Target, the anti-sigma factor RsiW from Rhizobium (possibly a single domain): MRADGSDALKLLASATIGGSVAIPDLTKAGYRLMGGRVVPTSHGSGFMLMYDNDKGSRLVMLTRRMKVDQDKQMVASDQRDIRAWSWASNGLGYSLVGAIGSDDLHPIADEIRSQI

Starting antibody Fv, heavy chain (HC) and light chain (LC): VH: EVKLHQSGAELVNPGASVKISCKAPGYDVNDLASEWVKQRPGHGLEWIGEIIMILEKTNYNEKFKDKATFTADTSSNTAYMQLSSLTSDDSAVYYCAKSEIKYWGQGTTVTVSS VL: DIELTQSPSSMYASLGERVTITCKASQDVDNKLNWFQQKPGKSPKTLIYHATNLMDGVPSRFSGSGSGQDYSLIISSLEFEDMGIYYCLQHDSSPDTFGGGTKLELK

Computed backbone of the complex, before any changes:
């Protein structure tokens, strides 16, 4: 699904994970929303938002319903050159994933958290 | 426990291409890469490379950069490896793996007829 | 490429015997070393990850030890089902590399 259908994207996200779903605006960080899609996660269907920038860097935000409604502070993870920041709030789990440094990714994750 | 399911065995002619699939049950943010390993009868194992499926970022072992091509279908959490210009040296069992090679698929046997 | 040398390449052992298989890396791999078992015609089964961590569902008679360049897989009391080929692999430096294997057969 393309980014130019913002209301349709919100409806698809809400149908996938339940409840109201924000679509973060990352233009201050230089990232354009490219679209979203339903993806499988280990805990059921999730919703994936895709962003890119002028340098060809891609960021992905994954949102899914948590089995346990427990808020969690941001936790960093990495696998080789892939970095992620994950957190949970109000029954939803979030992960921001990119092939950029954790210090560069952290402010973007903070911006997302301020919008949701 | 991660369960990886690979596509079935292939019997192919020299010079052809094959495409092997590897489906995982879903994304785990601590295990984003799909990795590929070659095992020939009576030989050791060789790491072919990896794809980070949701970023479509690939890393190849230099030995295989002209042989293997990785792609992904992010909507189904399915990774693909295409092998091109097949020769008898490409006859092997190919495994997908995840989580820094903790979890293994069941393997896909490729046989290149002589 | 990091070279992994397994010892022995093959061995015979009796039921109940303690078995030790070693893996020497050509450089420090920072405990980023896994052990897996493969039986004929079957896919690999990981036993140990990160040098010492036992995979869920793997019997407690298996353990891993070592650091730096020198690692060991230990079977404290050999059982019939433990026959097969054992491999080490390192994932510290790309490309990932594998040991040559250790074939374990019942005496």
């Amino acid at each position: 699904m393309r980014a130019d259908g913002s209301d349709a994207l919100k409806l698809l996200a809400s149908a996938t994970i339940g409840g109201s779903v924000a679509i973060p605006d990352l233009t201050k960080a230089g990232y354009r929303l490219m679209g979203g899609r339903v993806v499988p996660t280990s805990h059921g269907s999730g919703f994936m938002l895709m962003y890119d920038n002028d340098k060809g860097s891609r960021l992905v935000m994954l949102t899914r319903r948590m089995k346990v409604d427990q808020d969690k502070q941001m936790v960093a993870s990495d696998q080789r050159d892939i970095r992620a920041w994950s957190w949970a709030s109000n029954g939803l789990g979030y992960s921001l994933v990119g092939a950029i440094g954790s210090d560069d990714l952290h402010p973007i994750a903070d911006e997302i958290r301020s919008q949701i | 426990e991660v369960k990886l399911h690979q596509s079935g065995a292939e019997l192919v002619n020299p010079g052809a291409s094959v495409k092997i699939s590897c489906k995982a049950p879903g994304y785990d943010v601590n295990d984003l890469a799909s990795e590929w390993v070659k095992q020939r009868p009576g030989h050791g194992l060789e790491w072919i490379g990896e794809i980070i499926m949701i970023l479509e970022k690939t890393n190849y072992n230099e030995k295989f950069k002209d042989k293997a091509t990785f792609t992904a279908d992010t909507s189904s959490n399915t990774a693909y490896m295409q092998l091109s210009s097949l020769t008898s040296d490409d006859s092997a069992v190919y495994y997908c793996a995840k989580s820094e090679i903790k979890y293994w698929g069941q393997g896909t046997t490729v046989t290149v007829s002589s | 490429d990091i070279e992994l040398t397994q010892s022995p390449s093959s061995m015979y052992a009796s039921l109940g015997e303690r078995v030790t298989i070693t893996c020497k890396a050509s450089q420090d791999v920072d405990n980023k070393l896994n052990w897996f078992q493969q039986k004929p015609g079957k896919s690999p089964k990981t036993l140990i990850y990160h040098a010492t961590n036992l995979m869920d569902g793997v019997p407690s008679r298996f353990s891993g030890s070592g650091s730096g360049q020198d690692y060991s897989l230990i079977i404290s009391s050999l059982e019939f089902e433990d026959m097969g080929i054992y491999y080490c692999l390192q994932h510290d430096s790309s490309p990932d590399t594998f040991g040559g294997g250790t074939k374990l057969e019942l005496k």

The site is mainly strand surface, with a hydrophobic patch (Met48, Val60, Ile82, Val97) and a polar stretch from Ser77 to Asp81. HC CDR-H1 and CDR-H2 cover the patch, acidic residues from both chains pair with target Arg80, and HC Tyr27 forms backbone hydrogen bonds with target Pro40 and Ser42.

Binder residues are marked HC or LC, and unmarked residues are the target's. Numbering is sequential along each chain and follows no antibody scheme. All structures and binding effects are computed, and none has been tested experimentally.

## Candidate 1

For the variant combining HC valine 29 to threonine, leucine 55 to glutamine and glutamate 56 to tyrosine, predicted affinity is far lower than for the starting design, the first incumbent. No reliable pose emerges. HC Val29 originally rests on Ser95, and HC Leu55 on Arg58, Ile82, Val97 and Gly98. Making both polar may weaken this packing, though no edit is isolated.

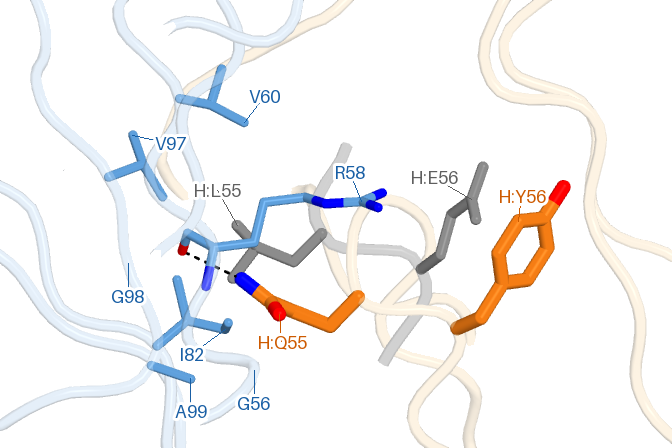
HC leucine 55 to glutamine and glutamate 56 to tyrosine near Arg58, Val60, Ile82 and Val97, with old side chains gray, new ones orange and target residues blue. Throughout, dashed lines are the polar contacts of just the one model drawn; a bond that most other predictions lack is treated as absent in the text.

## Candidate 2

With HC alanine 33 to glycine, isoleucine 54 to valine and glutamate 100 to glutamine in place, modelled engagement is worse than the incumbent's. The shorter HC Val54 keeps Met48 and Val60 but loses Val97, a possible cause. HC Gly33 only grazes Gln79, as alanine does, while HC Gln100 settles against it.

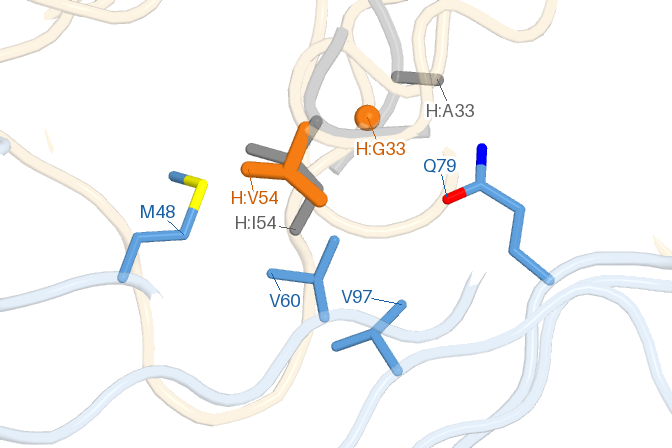
HC isoleucine 54 to valine and alanine 33 to glycine, with Met48, Val60, Gln79 and Val97.

## Candidate 3

In the HC isoleucine 54 to arginine variant, predicted binding is weaker than in the incumbent. The complex cannot be placed confidently. Isoleucine sits against Met48, Val60 and Val97, a nonpolar surface that probably accommodates a long, charged side chain poorly.

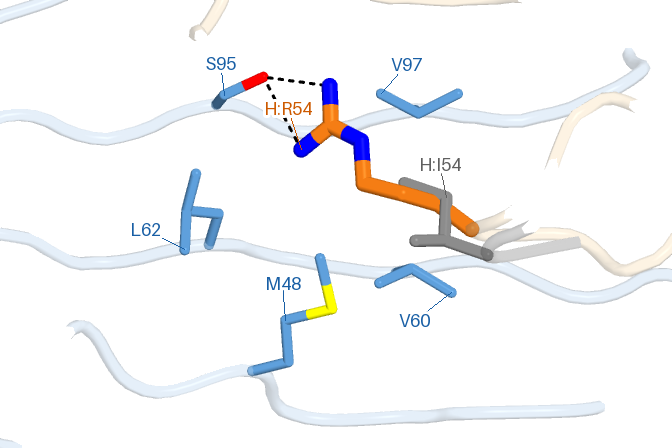
HC isoleucine 54 to arginine, with Met48, Val60, Leu62 and Val97.

## Candidate 4

As a result of HC asparagine 30 to proline, isoleucine 54 to valine and glutamate 56 to glycine, predicted affinity decreases. HC Val54 and HC Leu55 both lose Val97, and HC Gly56 gives up a faint contact with Arg58. HC Pro30, like asparagine, only brushes Ser77 and Gln79. Thinner hydrophobic packing may outweigh new contacts from HC Tyr27 to Met48 and HC Glu100 to Gln79.

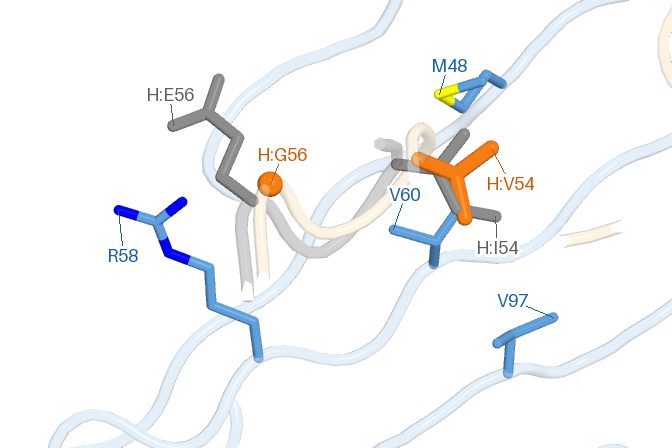
HC isoleucine 54 to valine and glutamate 56 to glycine, with Met48, Arg58, Val60 and Val97.

## Candidate 5

For HC glycine 26 to arginine, computed affinity is lower than the incumbent's. Glycine skims Pro40 and Thr41, whereas arginine lies against Thr41 and Ser42. Added contact does not explain a loss, but a side chain here might strain the backbone beside HC Tyr27.

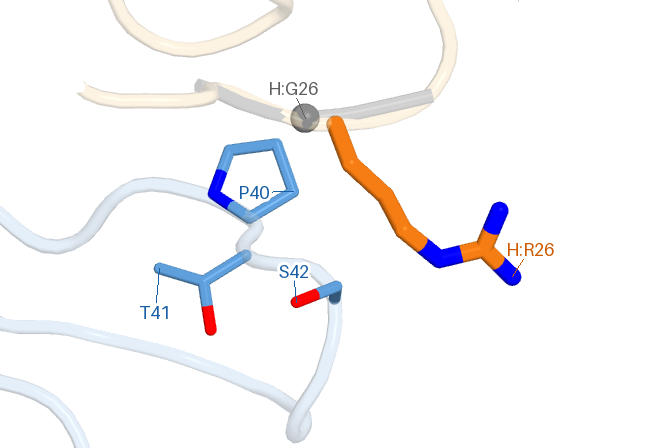
HC glycine 26 to arginine, with Pro40, Thr41 and Ser42.

## Candidate 6

With HC isoleucine 54 to phenylalanine in place, the target is predicted to be engaged far worse than by the incumbent. The pose is uncertain. Phenylalanine is hydrophobic, but its rigid ring may not fit where isoleucine meets Met48, Val60 and Val97.

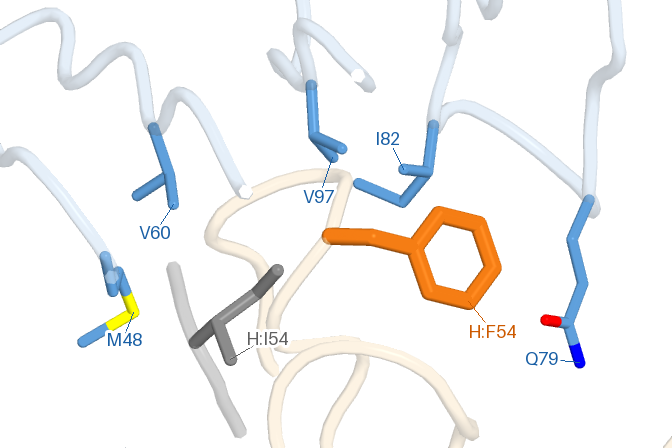
HC isoleucine 54 to phenylalanine, laid onto the incumbent's pose, with Met48, Val60, Ile82 and Val97.

## Candidate 7

In the HC alanine 33 to arginine variant, modelled binding is stronger than in the incumbent. Alanine scarcely reaches Gln79, whereas arginine hydrogen-bonds to its backbone and forms a salt bridge with Asp81. These gains apparently outweigh the nearby positive charge of Arg80. This candidate becomes the incumbent.

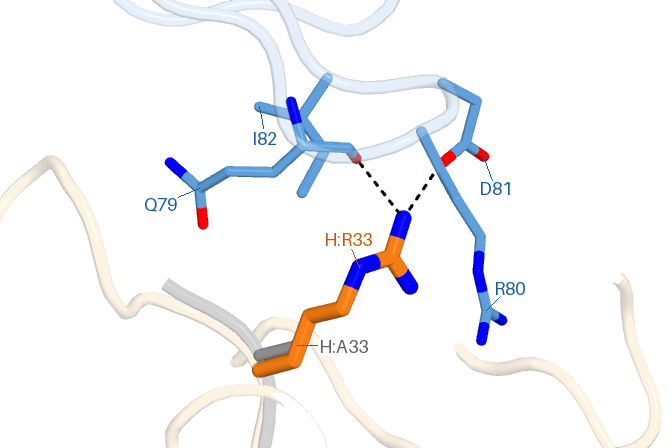
HC alanine 33 to arginine, with Gln79, Arg80, Asp81 and Ile82.

## Candidate 8

As a result of HC arginine 33 to serine, expected affinity decreases. Serine seems too short to keep the Gln79 hydrogen bond or reach Asp81. A hydrogen bond from framework HC Thr74 to Arg37 returns but does not compensate, so arginine stays.

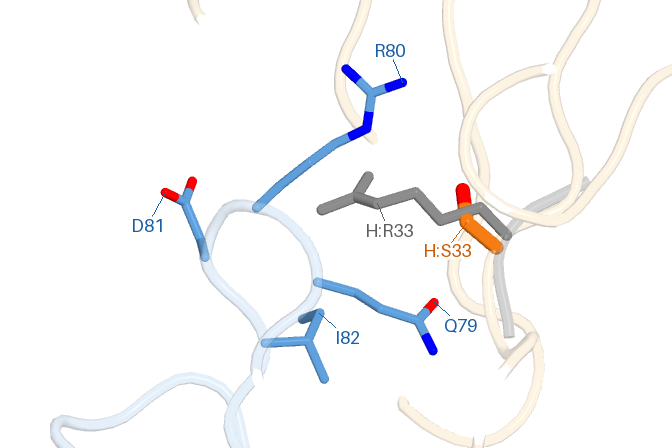
HC arginine 33 to serine, with Gln79, Arg80, Asp81 and Ile82.

## Candidate 9

For HC asparagine 30 to proline and serine 34 to methionine with LC aspartate 92 to tyrosine, predicted affinity is higher than the incumbent's. HC Pro30 now nestles against Ser77, Asp78 and Gln79, while HC Met34 and LC Tyr92 make no steady target contact. CDR-H1 appears to reseat: HC Asp28 hydrogen-bonds to Ser42 and HC Val29 reaches Val97, while the backbones of HC Val29 and HC Leu32 release Gln79. Credit cannot be divided, and all three edits are carried forward.

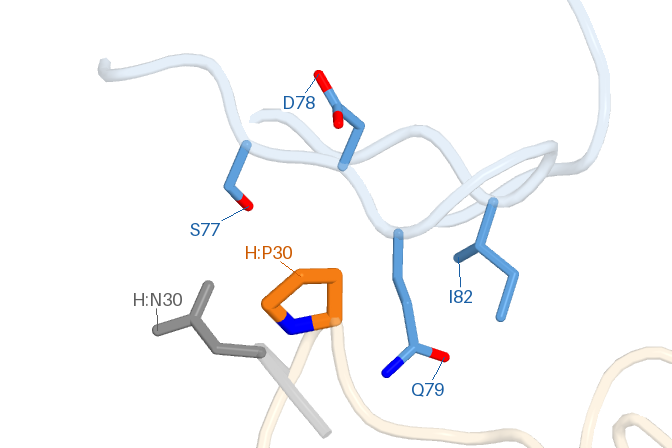
HC asparagine 30 to proline, with Ser77, Asp78, Gln79 and Ile82.

## Candidate 10

With HC glutamate 100 to glutamine in place, modelled engagement is about as good as the incumbent's. Both side chains lean on Gln79, suggesting that this CDR-H3 contact needs no charge. The incumbent stands.

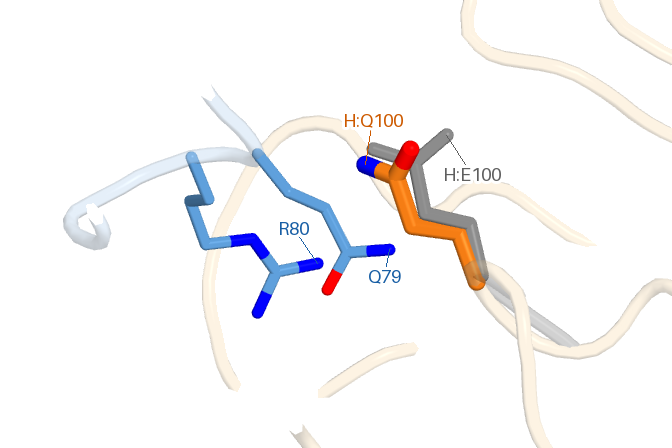
HC glutamate 100 to glutamine, with Gln79 and Arg80.

## Candidate 11

In the variant with HC isoleucine 54 to valine, glutamate 100 to glutamine and lysine 102 to glutamine, predicted binding is far weaker than in the incumbent. HC Val54 keeps Met48 and Val60, HC Gln100 leaves Gln79, and HC position 102 has no steady contact either way. HC Pro30 trades Asp78 for a backbone hydrogen bond to Gln79, HC Asp28 and HC Asp31 lose hydrogen bonds, and HC Glu50 nears the like-charged Asp81. The damage seems distributed and cannot be assigned to one edit.

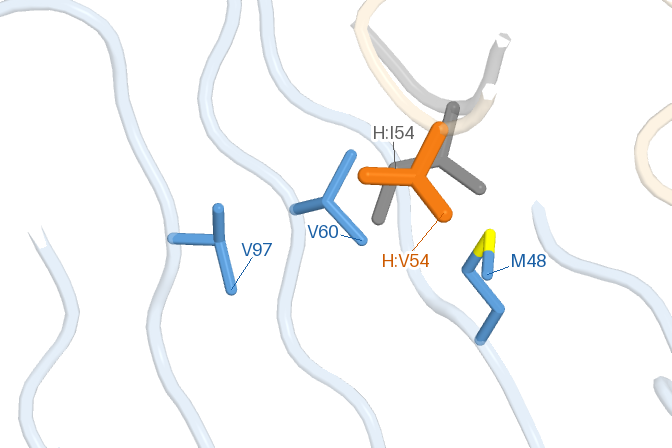
HC isoleucine 54 to valine, with Met48, Val60 and Val97.

## Candidate 12

After HC arginine 33 to alanine, predicted affinity roughly holds. The hydrogen bonds to Gln79 and salt bridge to Asp81 disappear, as does a hydrogen bond from LC Ser94 to Arg80. Relief of repulsion from Arg80, plus new packing of HC Asp31 on Gln79 and HC Leu55 on Val97, may compensate. Arginine is retained, but its benefit appears to depend on background.

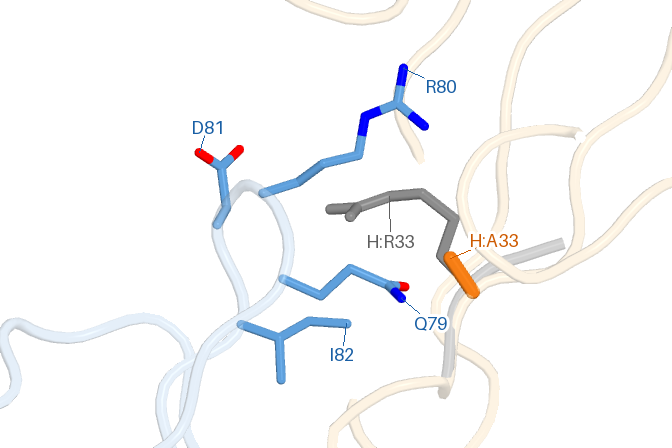
HC arginine 33 to alanine, with Gln79, Arg80, Asp81 and Ile82.

## Candidate 13

For HC glycine 26 to glutamine, computed affinity is far lower than the incumbent's. Glutamine presses on Pro40, Thr41 and Ser42, which glycine only skims, while HC Asp28 loses Ser42 and HC Arg33 loses Ile82. As with arginine at this position, added bulk may unsettle CDR-H1.

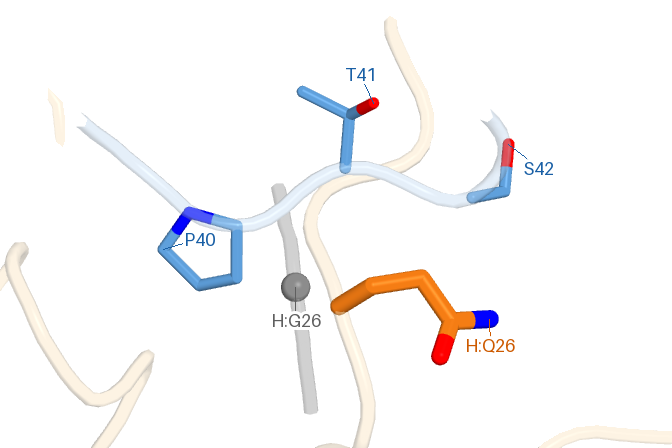
HC glycine 26 to glutamine, with Pro40, Thr41 and Ser42.

## Candidate 14

With HC proline 30 to alanine in place, predicted engagement is worse than the incumbent's. Packing along Ser77 to Gln79 shrinks to a slight touch on Gln79. HC Asp28 loses Ser42 and HC Val29 loses Val97, while the earlier backbone hydrogen bonds to Gln79 return. Proline's ring probably holds the reseated loop in this background.

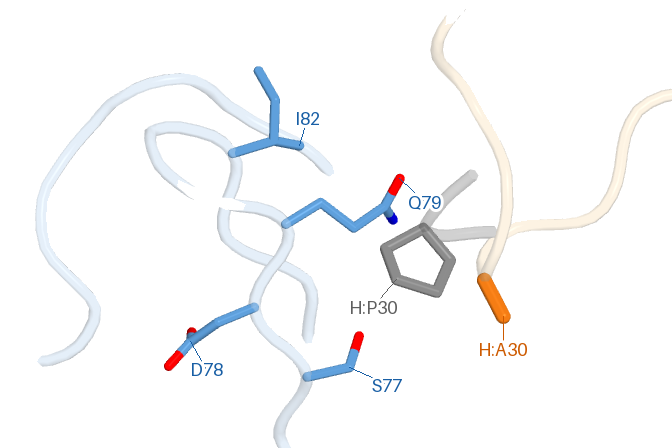
HC proline 30 to alanine, with Ser77, Asp78, Gln79 and Ile82.

## Candidate 15

In the HC glutamate 56 to threonine variant, modelled binding is about as strong as in the incumbent, which is kept. A salt bridge with Arg58 dwindles to marginal contact. The pair may contribute little, as is common when water competes for charges.

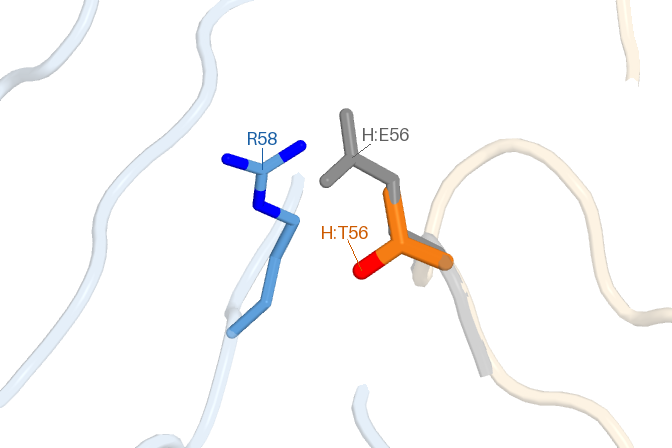
HC glutamate 56 to threonine, with Arg58.

## Candidate 16

As a result of HC proline 30 to glycine, predicted affinity decreases. As with alanine, contact with Ser77 and Asp78 vanishes, and the neighbouring residues release Ser42 and Val97 while regaining backbone bonds to Gln79. This again suggests a role for proline's shape and rigidity.

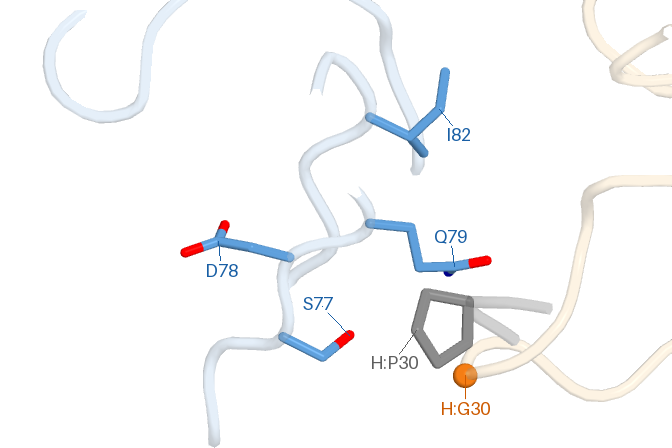
HC proline 30 to glycine, with Ser77, Asp78, Gln79 and Ile82.

## The resulting design

Candidate 9 is best overall: VH: EVKLHQSGAELVNPGASVKISCKAPGYDVPDLRMEWVKQRPGHGLEWIGEIIMILEKTNYNEKFKDKATFTADTSSNTAYMQLSSLTSDDSAVYYCAKSEIKYWGQGTTVTVSS VL: DIELTQSPSSMYASLGERVTITCKASQDVDNKLNWFQQKPGKSPKTLIYHATNLMDGVPSRFSGSGSGQDYSLIISSLEFEDMGIYYCLQHYSSPDTFGGGTKLELK

It carries HC Pro30, HC Arg33, HC Met34 and LC Tyr92. Predicted binding is far better than at the start, with moderate confidence in the interface.

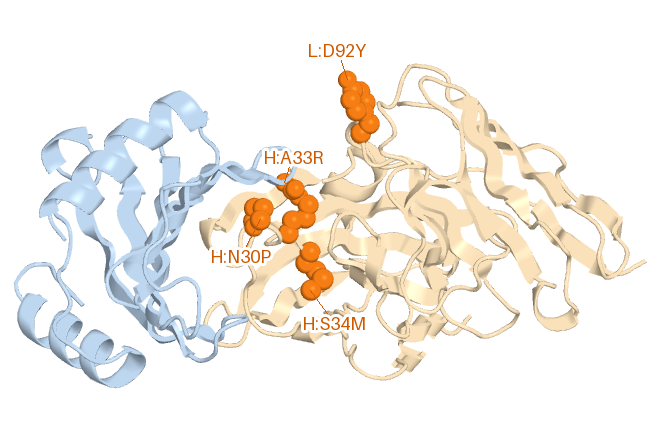
The final complex, target pale blue and binder pale orange, with side chains that differ from the start as orange spheres.

Against this target, the predictions favor aliphatic side chains over the hydrophobic patch, supplied by HC Val29, HC Leu32, HC Ile52, HC Ile54 and HC Leu55. At HC position 54, arginine and phenylalanine fare worse than isoleucine, as does every combination containing valine.

In CDR-H1, they favor HC Gly26 beside the backbone pairing of HC Tyr27, and HC Pro30 against Ser77 to Gln79. HC Arg33 reaches Gln79 and Asp81, although alanine does as well in the final background. The salt bridges from HC Glu50 and LC Asp96 to Arg80, and from HC Lys57 to Asp81, persist but are never edited. Charge appears dispensable at HC positions 56 and 100, taken singly.

The predictions disfavor long side chains at HC position 26, charge or aromatic bulk at HC position 54, serine in place of HC Arg33, and alanine or glycine in place of HC Pro30.